Interviewer: What chemical problem does this site pose?

Designer: The target, the C2 domain of mouse phosphatidylinositol 3-kinase C2 domain-containing subunit gamma, presents strands that mix charged side chains with exposed hydrophobic ones. A binder has to cover nonpolar surface without stranding charges away from water. Every structure and outcome here comes from prediction, and none from measurement.

Interviewer: The target sequence is: LQSHLSFTVCSLHNVPETWAHSYKAFSFSCWLTYAGKKLCQVKSCRPLPVTKSFSLLVNWNEIINFPLEIKSLPRESMLVIKLFGIDSATHSTNLLAWTCLPLFPRQESVLGSRLFSVTLQSEPPIEMIAPGVWDGSQPSPLTLQIDFP

The starting minibinder, 82 residues long, is: SSLDDFTAYLNTDPYSDAPDMIEYVLEDEDGNLFDITYATDGDLALMYDGDIVRVVEGPEGLTQEEAVRRGKEAALEYLAEQ

Here is the predicted structure of the unmutated complex.
Amino acid sequence: LQSHLSFTVCSLHNVPETWAHSYKAFSFSCWLTYAGKKLCQVKSCRPLPVTKSFSLLVNWNEIINFPLEIKSLPRESMLVIKLFGIDSATHSTNLLAWTCLPLFPRQESVLGSRLFSVTLQSEPPIEMIAPGVWDGSQPSPLTLQIDFP
Amino acid sequence: SSLDDFTAYLNTDPYSDAPDMIEYVLEDEDGNLFDITYATDGDLALMYDGDIVRVVEGPEGLTQEEAVRRGKEAALEYLAEQ
Repeated sequence: LQSHLSFTVCSLHNVPETWAHSYKAFSFSCWLTYAGKKLCQVKSCRPLPVTKSFSLLVNWNEIINFPLEIKSLPRESMLVIKLFGIDSATHSTNLLAWTCLPLFPRQESVLGSRLFSVTLQSEPPIEMIAPGVWDGSQPSPLTLQIDFP
Repeated sequence: SSLDDFTAYLNTDPYSDAPDMIEYVLEDEDGNLFDITYATDGDLALMYDGDIVRVVEGPEGLTQEEAVRRGKEAALEYLAEQ
């Protein structure tokens, strides 16, 4: 196990078709917070366009390293991730979606969870079903795949 | 405001395995903090309070000094628009 917090933000899945037309590229920022305070410098990835496979996705495969020892992290630590689109016409950045992920939910940890999936929250809401519940009539949720080694 | 009004603090994190990124913090005279990343493929991200407020496409392969100068220019432009 690593002594310092490191993980890979692999990919964004089920990108809405409207975003593929509106934004030329997508990027994210992320940081650790405890009690409302950032624990270290905010990290970002290089912006990448959506690509099409069976669905629309963005493949960053960006390794994020924080200069924080895992054993020293407070149990209430949150990982904040914000997703931005770069507008094709104006080149401005727009906040599209976010998550605040507890690192140690209920005495469990997300650390060591390979290809962990998290549903992002968006504004306006993208209609989606709850993770793990699918009835065939609703679009798949906007999800971020993270590799916690 | 001018480029000289910023102090840059380079990220020297020994655990970083991102050699294609230059990361730093800029502080202006008023204490505003900007987190910046420059990817060696030319993209620079200016962040304020956790938000990416600018992405600047530009030349690839900048040195640390050149990347910091570009970050200062981006921050100055952002502040002028506020």

Each candidate is compared with the parent sequence, the best design up to that point. What does D35L+G50A+D51Q do to the binder?

Designer: Predicted affinity falls sharply. In the parent sequence, D35 lies against target Q41 and V42, the G50 backbone hydrogen bonds to target S29, and D51 forms a salt bridge with target K82. The candidate has no reliable placement, and the blame cannot be divided among its substitutions.

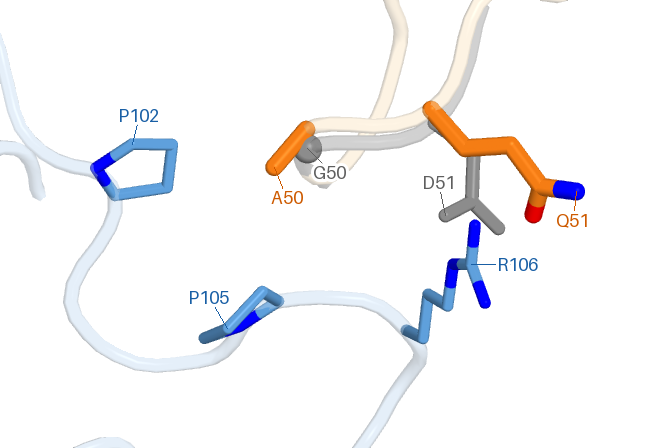
G50A and D51Q near target P102, P105 and R106, with the old binder overlaid on the new pose; old side chains are gray, new ones orange and target residues blue. Only one of the repeated predictions is pictured each time, with dashes for its possible hydrogen bonds; the discussion ignores those that don't recur across predictions.

Interviewer: What about I52M?

Designer: It is predicted to be neutral. On the binder's fifth strand, I52 touches target S27, F28, S29 and F84. Methionine keeps S27, F84 and the backbone hydrogen bond to target T93, so another hydrophobic side chain apparently serves. Neutral candidates are not carried forward.

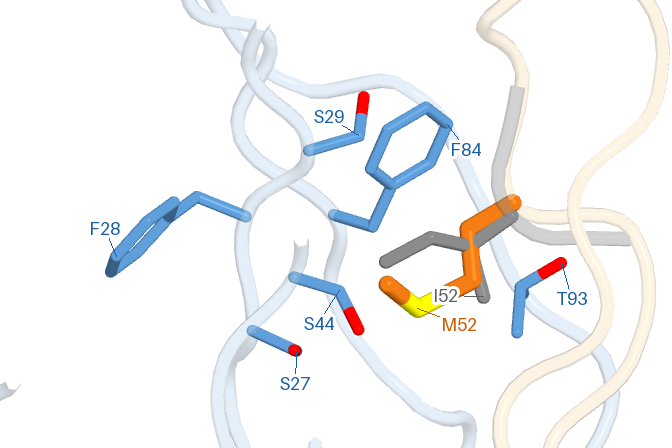
I52M among target S27, F28, S29, F84 and T93.

Interviewer: And N11T+Y24L?

Designer: Computed binding hardly moves. Threonine in the loop rests against target Q41, which N11 only grazes, while position 24 loses its backbone hydrogen bond to that glutamine. The changes may offset each other.

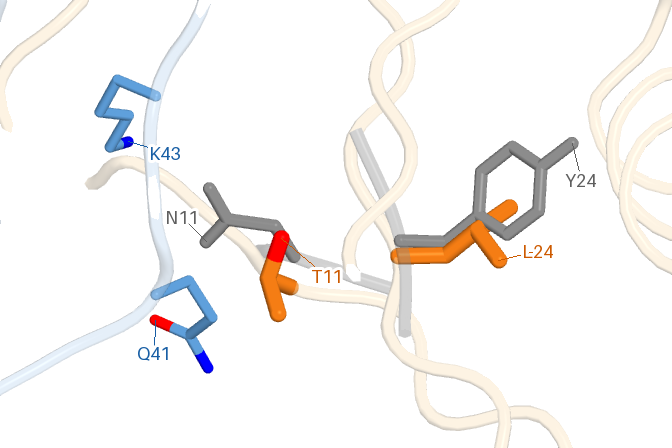
N11T and Y24L beside target Q41 and K43.

Interviewer: How does D17F+D41Y+Y48F fare?

Designer: It is expected to reduce affinity greatly, and its pose is uncertain. The loop aspartates only brush target N65 and R46, and Y48 has no consistent partner, so the old contacts do not explain the drop.

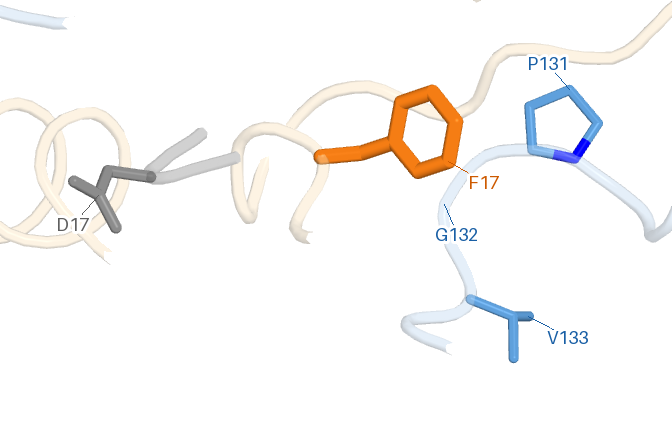
D17F near target P131, G132 and V133, with the old binder overlaid on the new pose.

Interviewer: What happens with D13L+Y15S+V25Y?

Designer: Predicted affinity is much lower, with no dependable docking. Originally D13 meets target P67, Y15 meets target H4, and V25 meets target Q41. Removing a ring from the loop or crowding the second strand with one could be responsible.

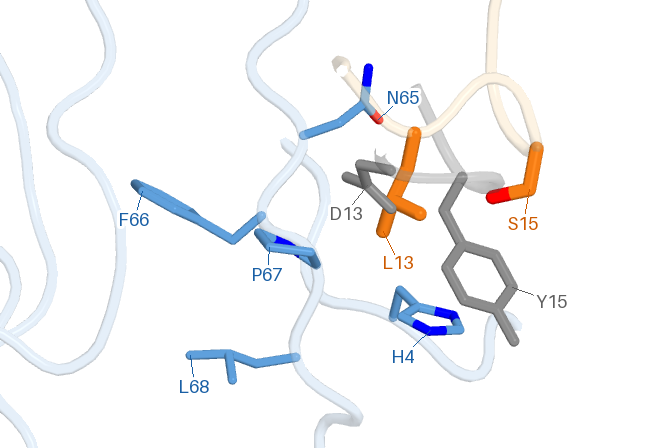
D13L and Y15S with target H4, N65, F66 and P67.

Interviewer: And T37D+D51V?

Designer: Computed binding goes far down, leaving no trustworthy arrangement. T37 normally hydrogen bonds to target S44, and valine cannot replace the charge that D51 offers target K82. Either change may matter.

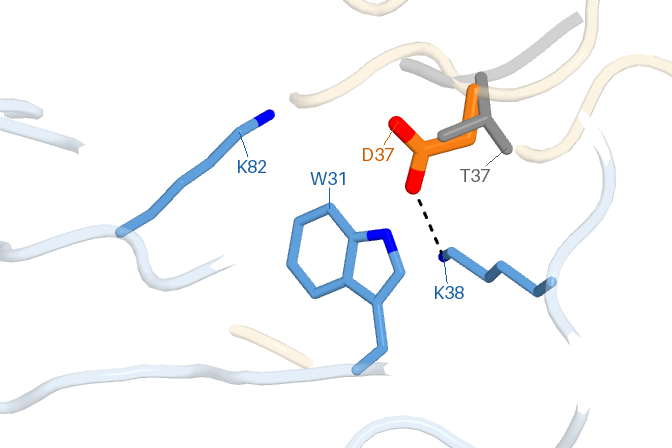
T37D near target W31, K38 and K82, with the old binder superimposed on the new pose.

Interviewer: What does N11T+G50V+D51I give?

Designer: It is predicted to be strongly deleterious, and the new contacts cannot be read reliably. Since N11T appears in a neutral candidate, suspicion falls on positions 50 and 51, which otherwise engage target S29, K82 and F84.

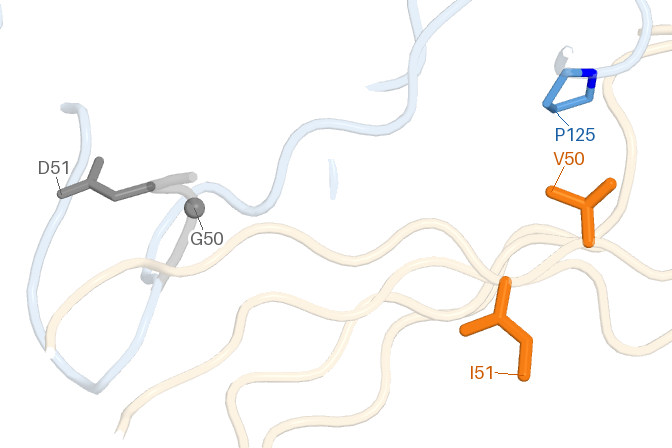
G50V and D51I near target P125, with the old binder overlaid on the new pose.

Interviewer: How about D51Y+I52W?

Designer: Predicted affinity falls steeply, and no convincing complex emerges. Both original residues lean on target F84. Rings could in principle stack there, but these add bulk and remove the acid facing target K82.

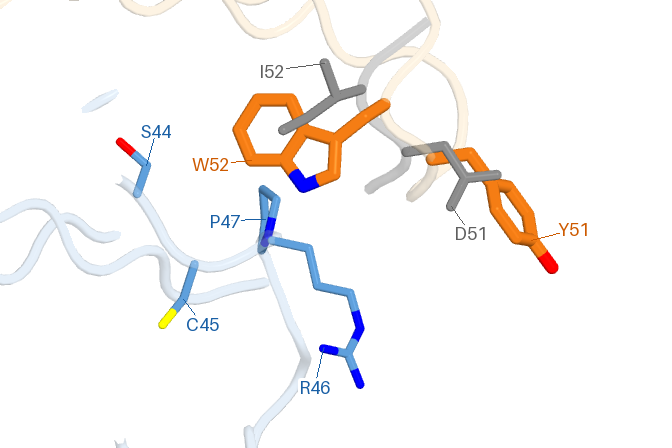
D51Y and I52W near target S44 through P47, with the old binder superimposed on the new pose.

Interviewer: And Y24Q+D51F+I52F?

Designer: This is also expected to reduce affinity greatly, with the placement unresolved. It alters residues that meet target Q41, K82 and F84. The recurring loss of D51 suggests that its salt bridge matters, although D51 never changes alone.

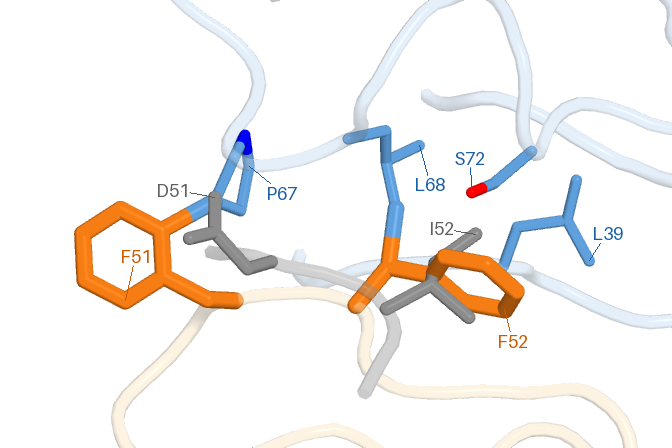
D51F and I52F near target L39, P67 and L68, with the old binder overlaid on the new pose.

Interviewer: What comes of D13F+D17W+D49W?

Designer: Computed binding goes down heavily, without a credible pose. Large rings replace loop acids, including D49, which pairs with target K38. Losing that pairing, or negative charge generally, may hurt against this lysine-rich face.

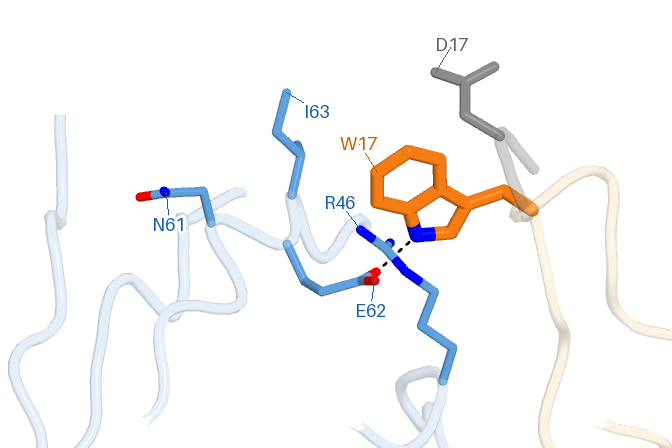
D17W near target R46, E62 and I63, with the old binder superimposed on the new pose.

Interviewer: What about D41Y+V55F?

Designer: Predicted affinity is lower. Y41 lies against target R46, and F55 reaches target P47 while keeping I86. However, D49 loses its salt bridge to target K38, and I52 loses target S27 and F28. The added packing may come at the expense of the existing fit.

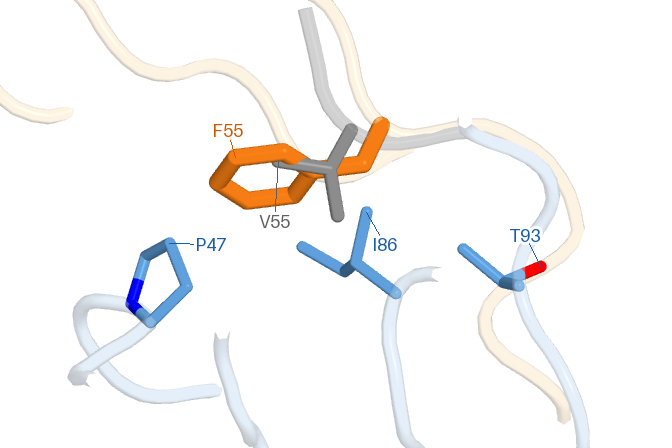
V55F with target P47, I86 and T93.

Interviewer: And A39F?

Designer: Predicted affinity rises greatly. Alanine on the third strand scarcely reaches target R46, whereas phenylalanine spreads across target S44, C45, R46 and P47. Binder D41 also gains a salt bridge to R46, though T37 loses its hydrogen bond to target S44. The ring probably buries surface that a methyl group leaves open. A39F enters the parent sequence.

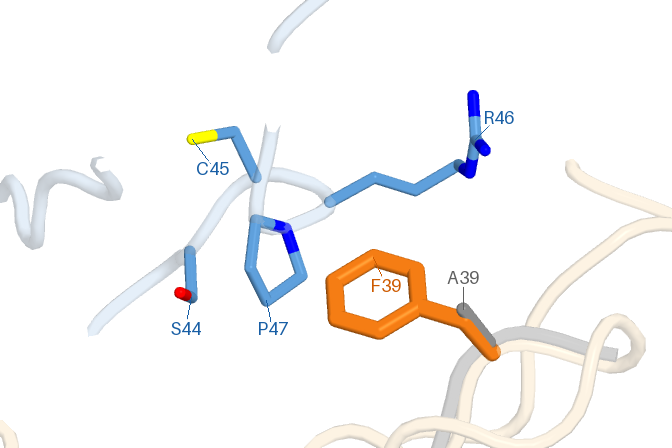
A39F beside target S44, C45, R46 and P47.

Interviewer: On that background, what does A18K+I36V do?

Designer: It is expected to enhance affinity, and both substitutions are kept. A18 has no stable contact, but lysine extends from the loop to form a salt bridge with target E62 and a hydrogen bond to the backbone of target I63. Position 36 still only skims target Q41, so lysine is the likelier contributor, though it is not isolated.

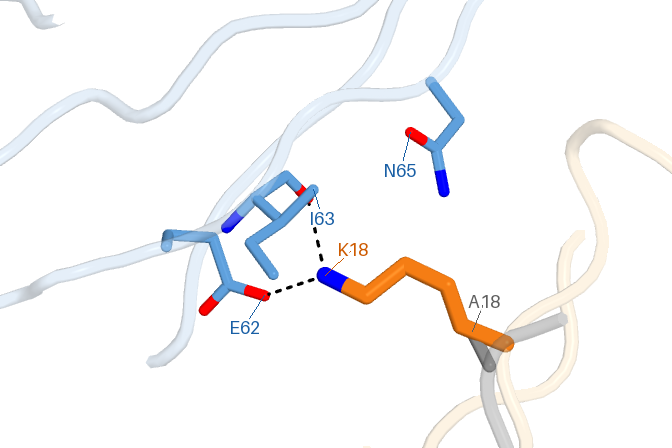
A18K with target E62, I63 and N65.

Interviewer: How does D17I+Y24F+D41E compare?

Designer: Computed binding goes up slightly, and all three join the parent sequence. D41 has only marginal contact with target R46 in this background, while the longer glutamate lies along it and forms a salt bridge. That reach may help. I17 merely grazes target N65, and F24 retains the backbone hydrogen bond to target Q41, which needs no tyrosine hydroxyl.

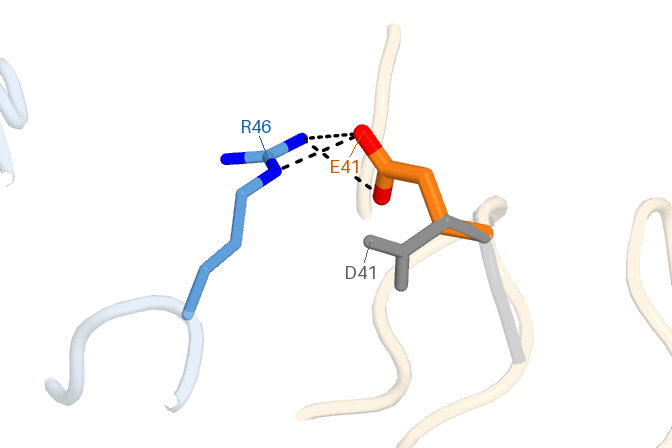
D41E beside target R46.

Interviewer: And D13N+D30N?

Designer: Predicted affinity is essentially unchanged. N13 rests on target P67 as aspartate does, and position 30 remains without a steady partner. Neither charge seems necessary, and the parent sequence stands.

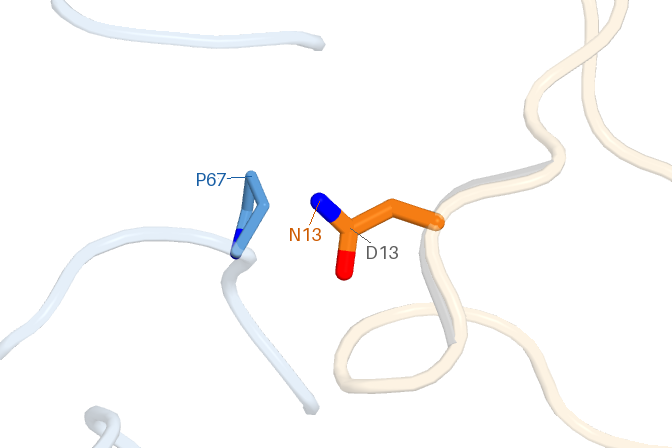
D13N beside target P67.

Interviewer: What about I17N+F39W+G50Q?

Designer: The combination is predicted to be neutral. Tryptophan covers the same stretch as phenylalanine. Q50 keeps the backbone hydrogen bond to target S29 and adds packing against target W31 and V42, so glycine is not obligatory. Meanwhile, position 17 slips away from target N65, and hydrogen bonds to target K43 and R46 disappear, perhaps cancelling any gain.

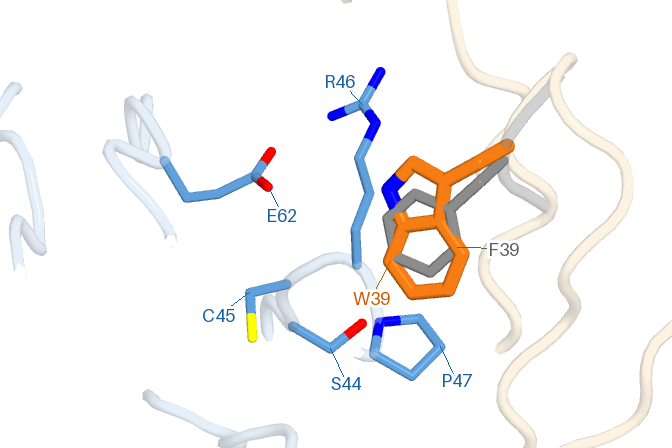
F39W with target S44 through P47 and E62.

Interviewer: And D13N+M21R+F39Y?

Designer: Computed binding stays about level. N13 keeps target P67, and Y39 hydrogen bonds to target S44 and C45 but no longer covers P47. Where M21 hardly makes contact, arginine pairs with target E62 and bonds to the S44 backbone, yet also approaches the positive target R46. Repulsion and the cost of burying polar groups may balance the new bonds.

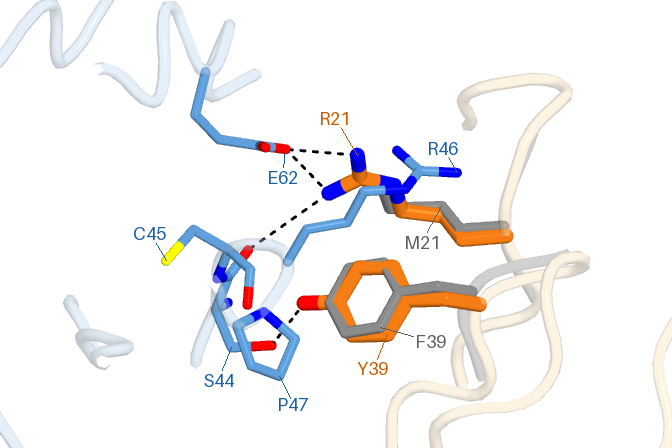
F39Y and M21R with target S44 through P47 and E62.

Interviewer: What does S16V+G58V+T63S do?

Designer: Predicted affinity is about the same. Valine at 16 gives up serine's hydrogen bond to target K43 and nestles against target N65, F66 and P67, plausibly an even trade. Loop positions 58 and 63 make no lasting contact before or after.

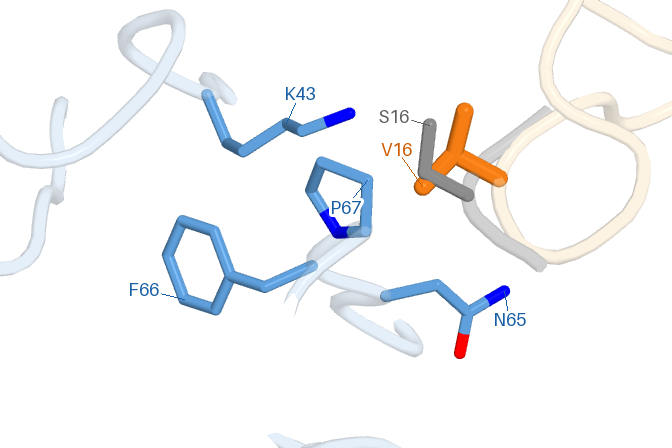
S16V with target K43, N65, F66 and P67.

Interviewer: Which design comes out best overall?

Designer: The one carrying D17I+A18K+Y24F+I36V+A39F+D41E. Its predicted affinity is much higher than that of the start, and its interface is modelled with confidence.

Its sequence is: SSLDDFTAYLNTDPYSIKPDMIEFVLEDEDGNLFDVTYFTEGDLALMYDGDIVRVVEGPEGLTQEEAVRRGKEAALEYLAEQ

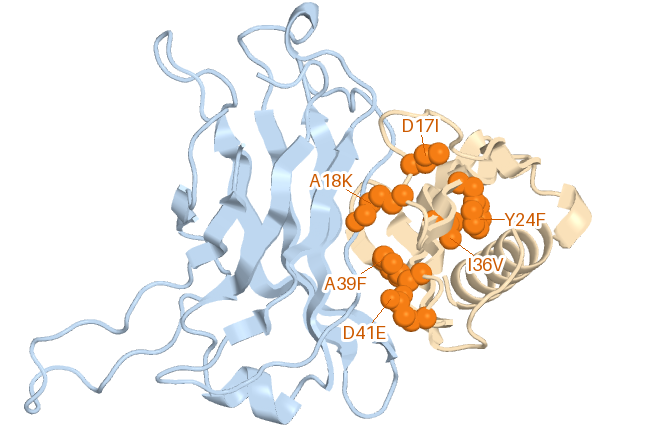
The whole final complex, with the target pale blue, the binder pale orange and side chains that differ from the start as orange spheres.

Interviewer: So what does this target want from a binder?

Designer: Most clearly, the predictions favor an aromatic ring at binder position 39, over target S44 through P47. Phenylalanine has direct support, while tryptophan and tyrosine appear in neutral combinations. They also favor isoleucine or methionine at 52 against target F84, with valine retained at 55 beside target I86.

Around that packing, they favor complementary charges: D51 for target K82, D49 for target K38, E23 for target K43, D20 and E41 for target R46, and K18 for target E62. These assignments are less certain, because they rest on modelled contacts and combined substitutions. Binder positions 24, 50 and 52 also hydrogen bond through their backbones and accept some side chain variation.

The predictions disfavor combinations that swap the acids at 49 or 51 for hydrophobic residues, or that scatter large rings around the interface. Added bulk appears most useful where a small side chain leaves target surface uncovered and the surrounding salt bridges can stay in place.